# Editing a minibinder against Group-specific protein

The target is Group-specific protein from an unclassified Acutalibacter, possibly a single domain of it.

Target sequence: MTFYIGSCLGNRETVSWFARRLREQGWEQTYDWTRIPPEAVTPEHLKEIARLEERAIREADVVVILLPGGRGTHVELGMALALGKRVYLCAAGAEAFAPESAVGFYHLPGVVRLTGTDEENLSHILPEERG

Starting binder: MTLAEFIEELEERGAGEEEIAAYVAYDLFSLRERNILSDELVERAVDLFAKGFYSEGLSGFEEHLEEFEELFAEVRAAS

Co-folded model of the target and the binder:
């Protein structure tokens, strides 16, 4: 099982925790953007980073999006869903998915919405081998 | 419907620039999944997303709207 995790830069610690837990289960991370130093995330380098991320999403079986996310995270969300990836969209609370939103992208078929703790969401994403 | 009209509809429904970015990316990369986009067109699309959404946001995207429209036109012609 291969995976990619998208989120904002401020969420690096949670991303690293999720990635470590998935790797402990034998999953392979397609790209670890958290290893890029913050000073290297510059406008000049955004094109290269975007190309690496596009490839990583294309090669992933599962894409995990940890909200809140910025514009780039949402490009990744749209790309992942369009490419037919299993998309898990994690938010801190249910208000992120409130039905009064006029734009329903989070509610498209193929998006699995999760509002639990990080541990609960991780347990939902991991397949149960002893079903 | 043009890309500009699509974005205007999303804005009228209350979408912010993050949700607009998701929809535009979804629309374009759905064409790649159908094997309509060549590798060269994908590279251009990723570069335009980096230029328009990653660095400049929605107003930067609007300044590059003609380039996005040309990309979509090339994709339609290739399909």
């Amino acid at each position: 099982m291969t995976f990619y995790i998208g989120s904002c830069l401020g969420n690096r610690e949670t991303v690293s925790w999720f990635a470590r837990r998935l790797r402990e289960q034998g999953w392979e991370q397609t790209y670890d953007w958290t290893r890029i130093p913050p000073e290297a995330v510059t406008p000049e380098h955004l094109k290269e980073i975007a190309r690496l991320e596009e490839r990583a999403i294309r090669e992933a079986d599962v894409v995990v999006i940890l909200l809140p996310g910025g514009r780039g995270t949402h490009v990744e969300l749209g790309m992942a869903l369009a490419l037919g990836k299993r998309v898990y969209l994690c938010a801190a609370g249910a208000e992120a998915f409130a039905p009064e939103s006029a734009v329903g992208f989070y509610h498209l078929p193929g998006v699995v919405r999760l509002t639990g703790t990080d541990e609960e969401n991780l347990s939902h994403i991991l397949p149960e081998e002893r079903g | 419907m043009t890309l500009a009209e699509f974005i205007e509809e999303l804005e009228e429904r209350g979408a912010g620039e993050e949700e607009i970015a998701a929809y535009v990316a979804y629309d374009l990369f759905s064409l790649r999944e159908r094997n309509i986009l060549s590798d060269e067109l994908v590279e251009r699309a990723v570069d335009l997303f980096a230029k328009g959404f990653y660095s400049e946001g929605l107003s930067g995207f609007e300044e590059h709207l003609e380039e996005f429209e040309e990309l979509f036109a090339e994709v339609r012609a290739a399909s």

All structures and outcomes here are computed predictions, with no laboratory measurement behind them.

## V46->E

After V46->E, the predicted affinity for the target is lower. Valine in the binder's third helix packs against target A50, R51 and E54. Glutamate forms a salt bridge with R51 but loses A50 and sits near the negative E54, which probably outweighs the gain. The starting binder remains the template, the best design so far.

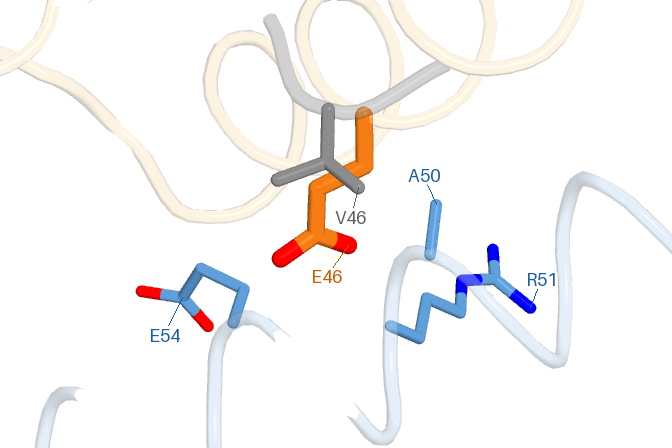
V46->E beside target A50, R51 and E54, with the old side chain gray, the new one orange and target residues blue. Here and below, any dashes link polar atoms that lie close in one sampled model; a bond that most other predictions lack is treated as absent in the text.

## E17->W, Y23->M, A25->I and Y26->M

Put simply, these replacements are predicted to make the binder stick much less tightly. In the template's second helix, E17 pairs with target R71, Y23 hydrogen-bonds to the backbone of target G104 and F105, A25 meets target V75 and G78, and Y26 covers target G78, L81, A82 and F105. The new design has no reliable placement on the target, and no single replacement can be blamed.

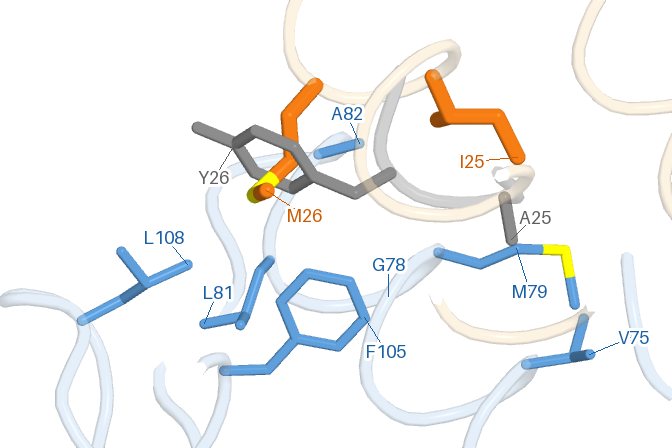
Y26->M and A25->I with target V75, G78, M79, L81, A82, F105 and L108.

## S55->V

The binder with S55->V should bind about as avidly as the template. This loop serine only grazes target L46 and R71. Valine packs against L46, and binder Y26 reaches target L108, but the extra nonpolar contact brings no evident benefit. Serine stays.

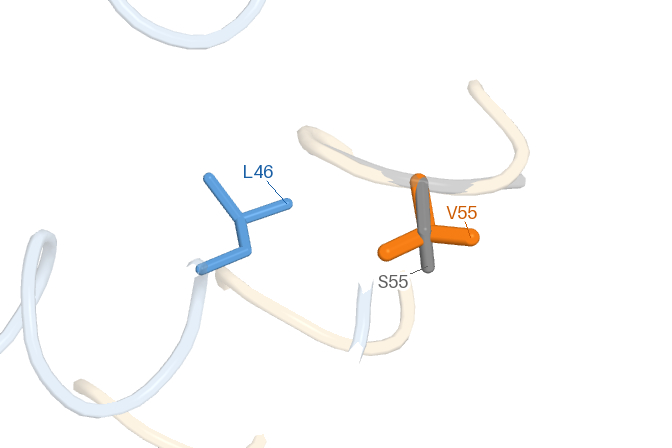
S55->V next to target L46.

## L58->A

After L58->A, the predicted affinity is higher. The loop leucine has no lasting target contact, whereas alanine's backbone hydrogen-bonds to target R71, and binder F53 gives up its own such bond. The smaller side chain may let the loop settle more comfortably. This design becomes the template.

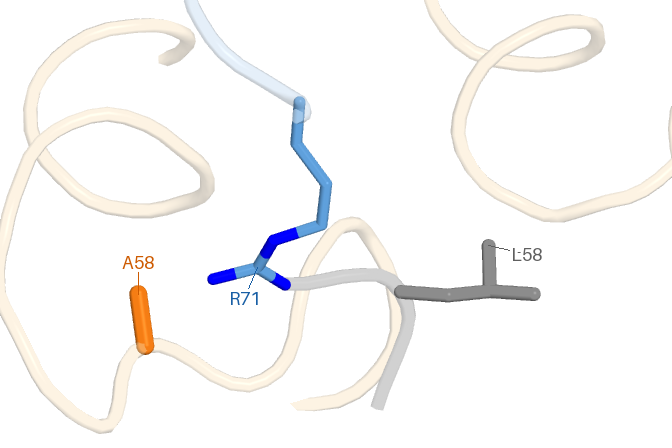
L58->A near target R71, with the old binder overlaid on the new pose.

## E18->D

Put simply, E18->D makes the modelled binder stick less tightly. Glutamate in the second helix packs against target G70, R71 and H74. The shorter aspartate trades its packing on R71 for a hydrogen bond to that residue's backbone, while the loop's bond to R71 shifts from binder A58 to S55. Glutamate's reach seems useful, and it stays.

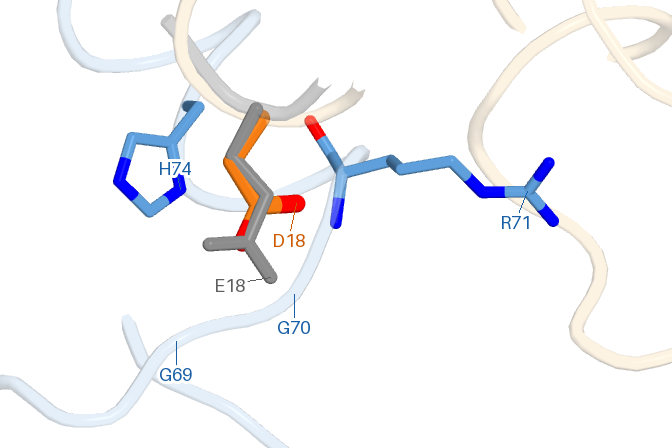
E18->D with target G69, G70, R71 and H74.

## E33->F

The binder with E33->F is expected to bind less avidly than the template. Glutamate in the second helix rests against target L83, but phenylalanine only brushes A82 and L83. Binder E18 also loses its packing on target R71. Despite small gains elsewhere, the ring apparently finds no snug site, and it is dropped.

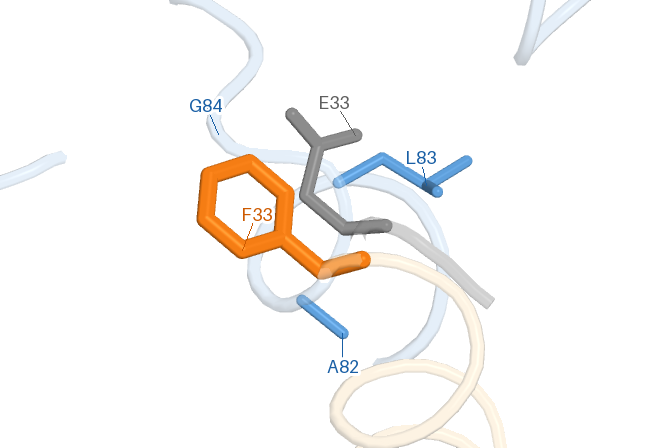
E33->F near target A82, L83 and G84.

## L3->F, Y23->R, V46->I and G52->A

After these replacements, the predicted affinity is higher. Binder position 3 has no lasting target contact either way, and position 52 still only skims target R71. Arginine 23 keeps target F105 but loses tyrosine's packing on V103 and its hydrogen bonds. Isoleucine 46 covers the same target residues as valine, perhaps more fully.

Elsewhere, binder E33 gains a salt bridge with target R58, and binder A50 packs against target L46. The credit cannot be divided, and all four replacements enter the template.

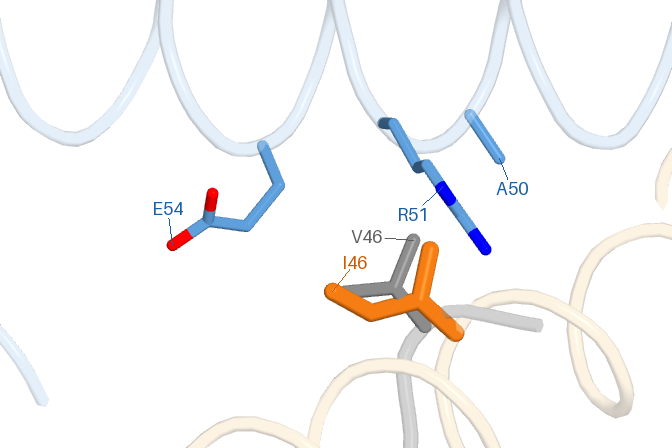
V46->I against target A50, R51 and E54.

## E43->A

Put simply, E43->A is predicted to leave the binder sticking much as before. This third-helix glutamate pairs with target R51 in the starting design, but hardly touches it in the current template. Alanine is equally marginal, so there is probably little to lose. The template is unchanged.

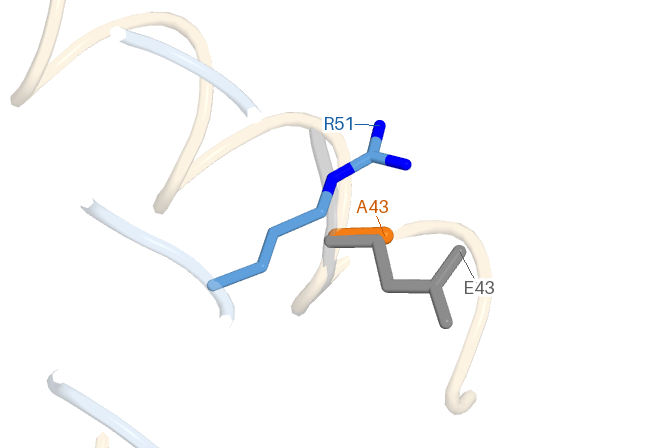
E43->A near target R51.

## A21->L, I46->R, S55->A and A58->K

The binder with these replacements is expected to bind far less avidly than the template. Leucine 21 adds target V75 to its contact with R71, alanine 55 grazes target R71 instead of L46, and lysine 58 keeps the backbone bond to R71.

Arginine 46 pairs with target E54, but loses target A50 and brings positive charge close to target R51. Binder D47 switches its salt bridge from R51 to target K47. Repulsion is a plausible cause, though the design does not isolate it. All four are discarded.

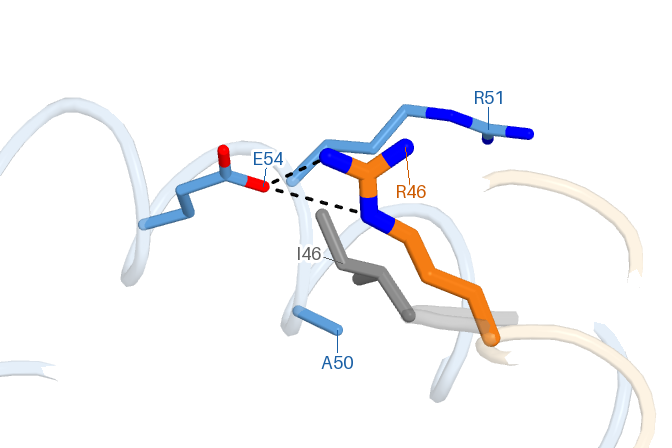
I46->R with target A50, R51 and E54.

## R32->Y

After R32->Y, the predicted affinity is higher. Arginine in the second helix forms a salt bridge with target E54 but lies near the positive target R58. Neutral tyrosine only brushes R58, and binder E18 gains packing on target G70. Relieving the repulsion seems worth more than the lost bridge. This design becomes the template.

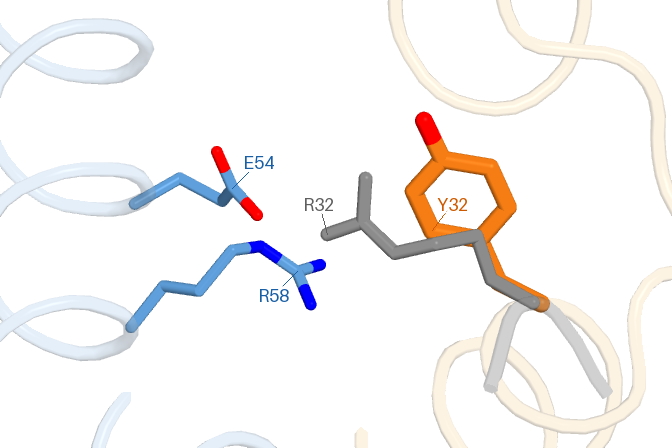
R32->Y beside target E54 and R58.

## E43->D

Put simply, E43->D leaves the modelled binder sticking about as tightly. Both acids make only glancing contact with target R51. As with alanine, the position appears to matter little, and glutamate stays.

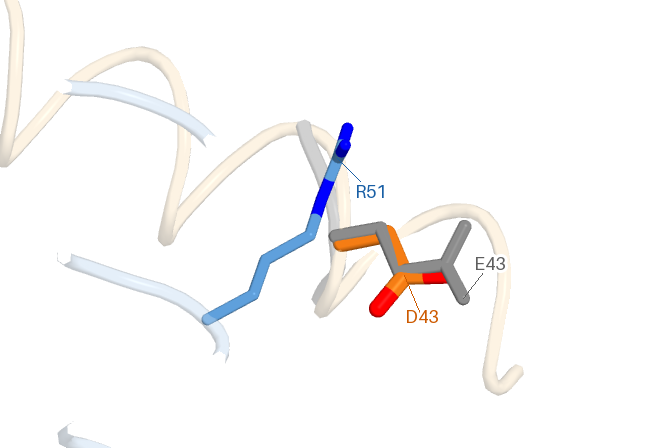
E43->D near target R51.

## I46->W

The binder with I46->W should bind less avidly than the template. Tryptophan hydrogen-bonds to the backbone of target A50 and reaches target V75 and M79, but lets go of R51. Binder F29 also loses target E54, and binder E18 loses target R71. The large ring probably disturbs the surrounding fit, so isoleucine stays.

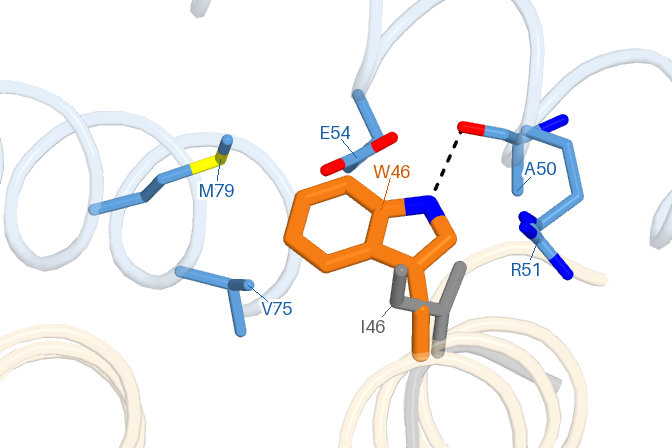
I46->W among target A50, R51, E54, V75 and M79.

## E56->K

After E56->K, the predicted affinity is about the same. Neither side chain at this loop position holds a contact with the target, which likely explains why reversing the charge does so little. The replacement is not kept.

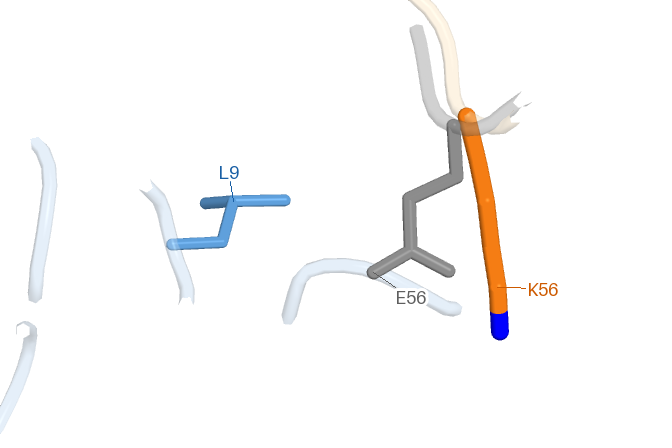
E56->K with target L9.

## E19->L, A25->E, E43->K and S59->V

Put simply, these replacements are predicted to make the binder stick far less tightly. In the template, E19 packs against target V103 and hydrogen-bonds to the backbone of G104, while A25 fits against target V75 and G78. Binder E43 and S59 merely graze target R51 and R71, respectively.

The design yields no trustworthy pose and is dropped. Losing E19's hydrogen bond or burying charge at position 25 could each contribute, but neither is tested alone.

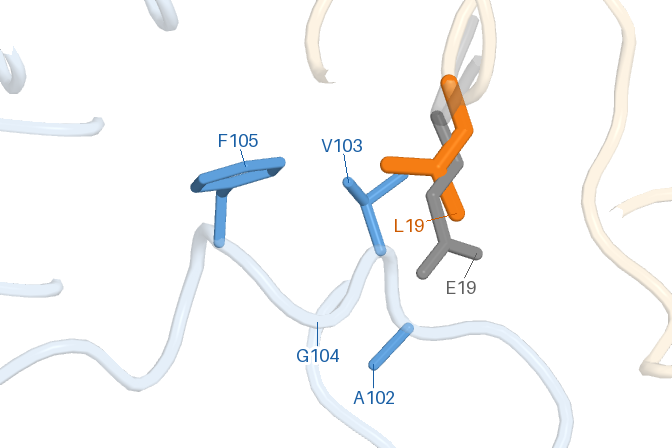
E19->L with target A102, V103, G104 and F105, with the variant overlaid on the earlier design's pose.

## A50->S

The binder with A50->S should bind about as avidly as the template. Both small side chains pack against target L46 from the third helix, and the hydroxyl finds no new partner. Alanine stays.

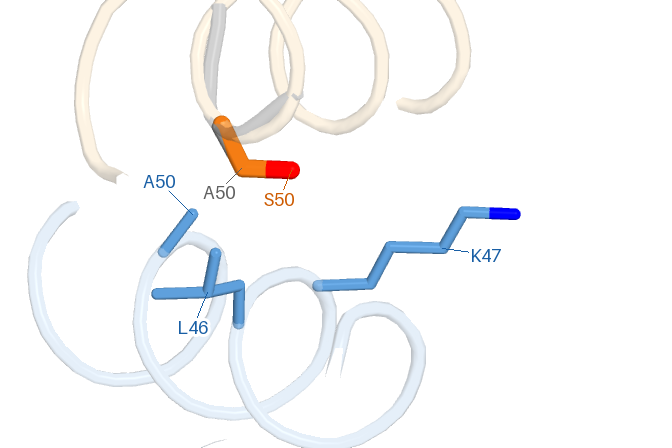
Binder A50->S with target L46, K47 and A50.

## E56->S

After E56->S, the predicted affinity is essentially unchanged. Like glutamate and lysine, serine has no lasting target contact from this loop position. The template stands.

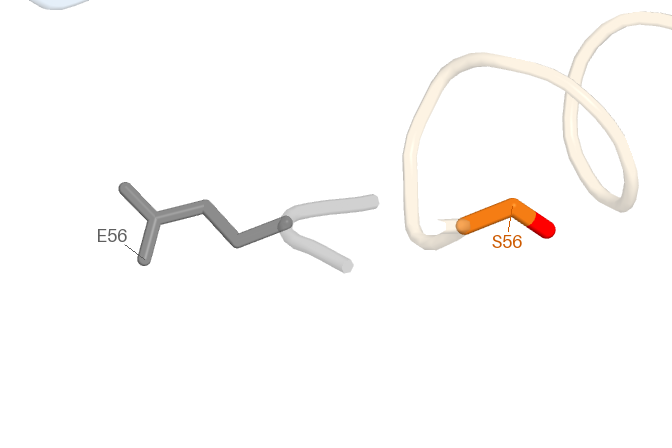
E56->S with the old binder overlaid on the new pose and no target residue close enough to draw.

## S30->V

Put simply, S30->V is predicted to leave the binder sticking much as before. Serine in the second helix grazes target A82, and valine packs against it. That small gain appears too little to matter, so serine stays.

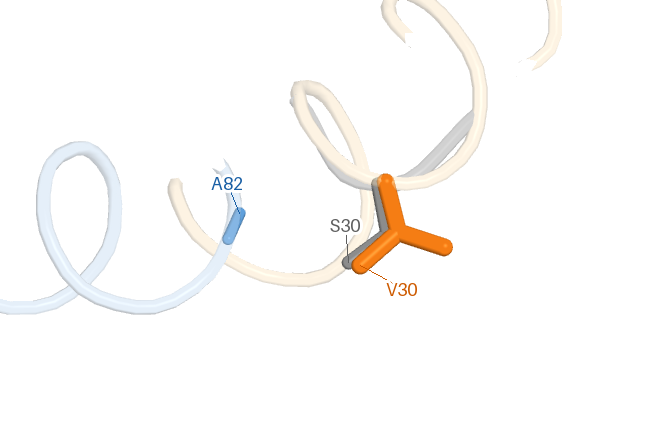
S30->V next to target A82.

## What this target wants from a binder

The best design is the one made by R32->Y, which also carries L3->F, Y23->R, V46->I, G52->A and L58->A. Its modelled interface is confident, and its predicted binding is far better than the starting binder's.

Final binder: MTFAEFIEELEERGAGEEEIAARVAYDLFSLYERNILSDELVERAIDLFAKAFYSEGASGFEEHLEEFEELFAEVRAAS

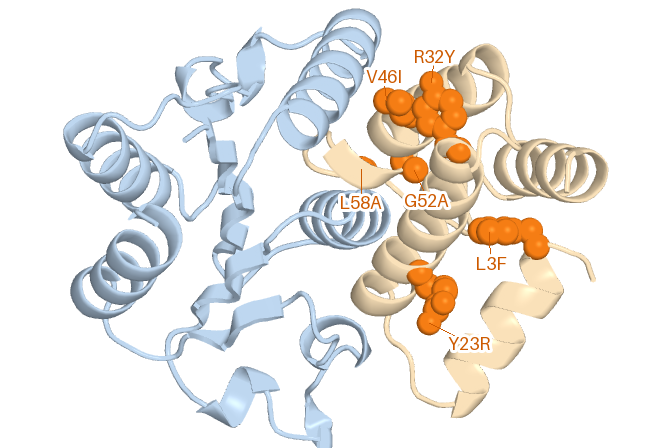
The final complex, with the target pale blue, the binder pale orange and side chains that differ from the start as orange spheres.

The predictions favor an interface carried by the binder's second and third helices. Small A22 and A25 and aromatic Y26, F29, F49, F53 and Y54 cover a largely nonpolar target surface that includes L46, V75, G78, M79, A82 and F105. Binder E17, E33 and D47 pair with target R71, R58 and R51, respectively, while binder E19 bonds to the backbone of target G104. Most of these roles are read from the structure and are not tested singly.

The replacements point to a medium, branched, nonpolar side chain at binder position 46, glutamate at 18 and 33, neutral tyrosine at 32 and small alanine at 58. Positions 30, 43, 50, 55 and 56 tolerate the changes tried without gaining from them.

The predictions argue against charge or great bulk at position 46, positive charge near target R58, and changing several second-helix contacts at once, which twice leaves no dependable pose, both times with A25 replaced.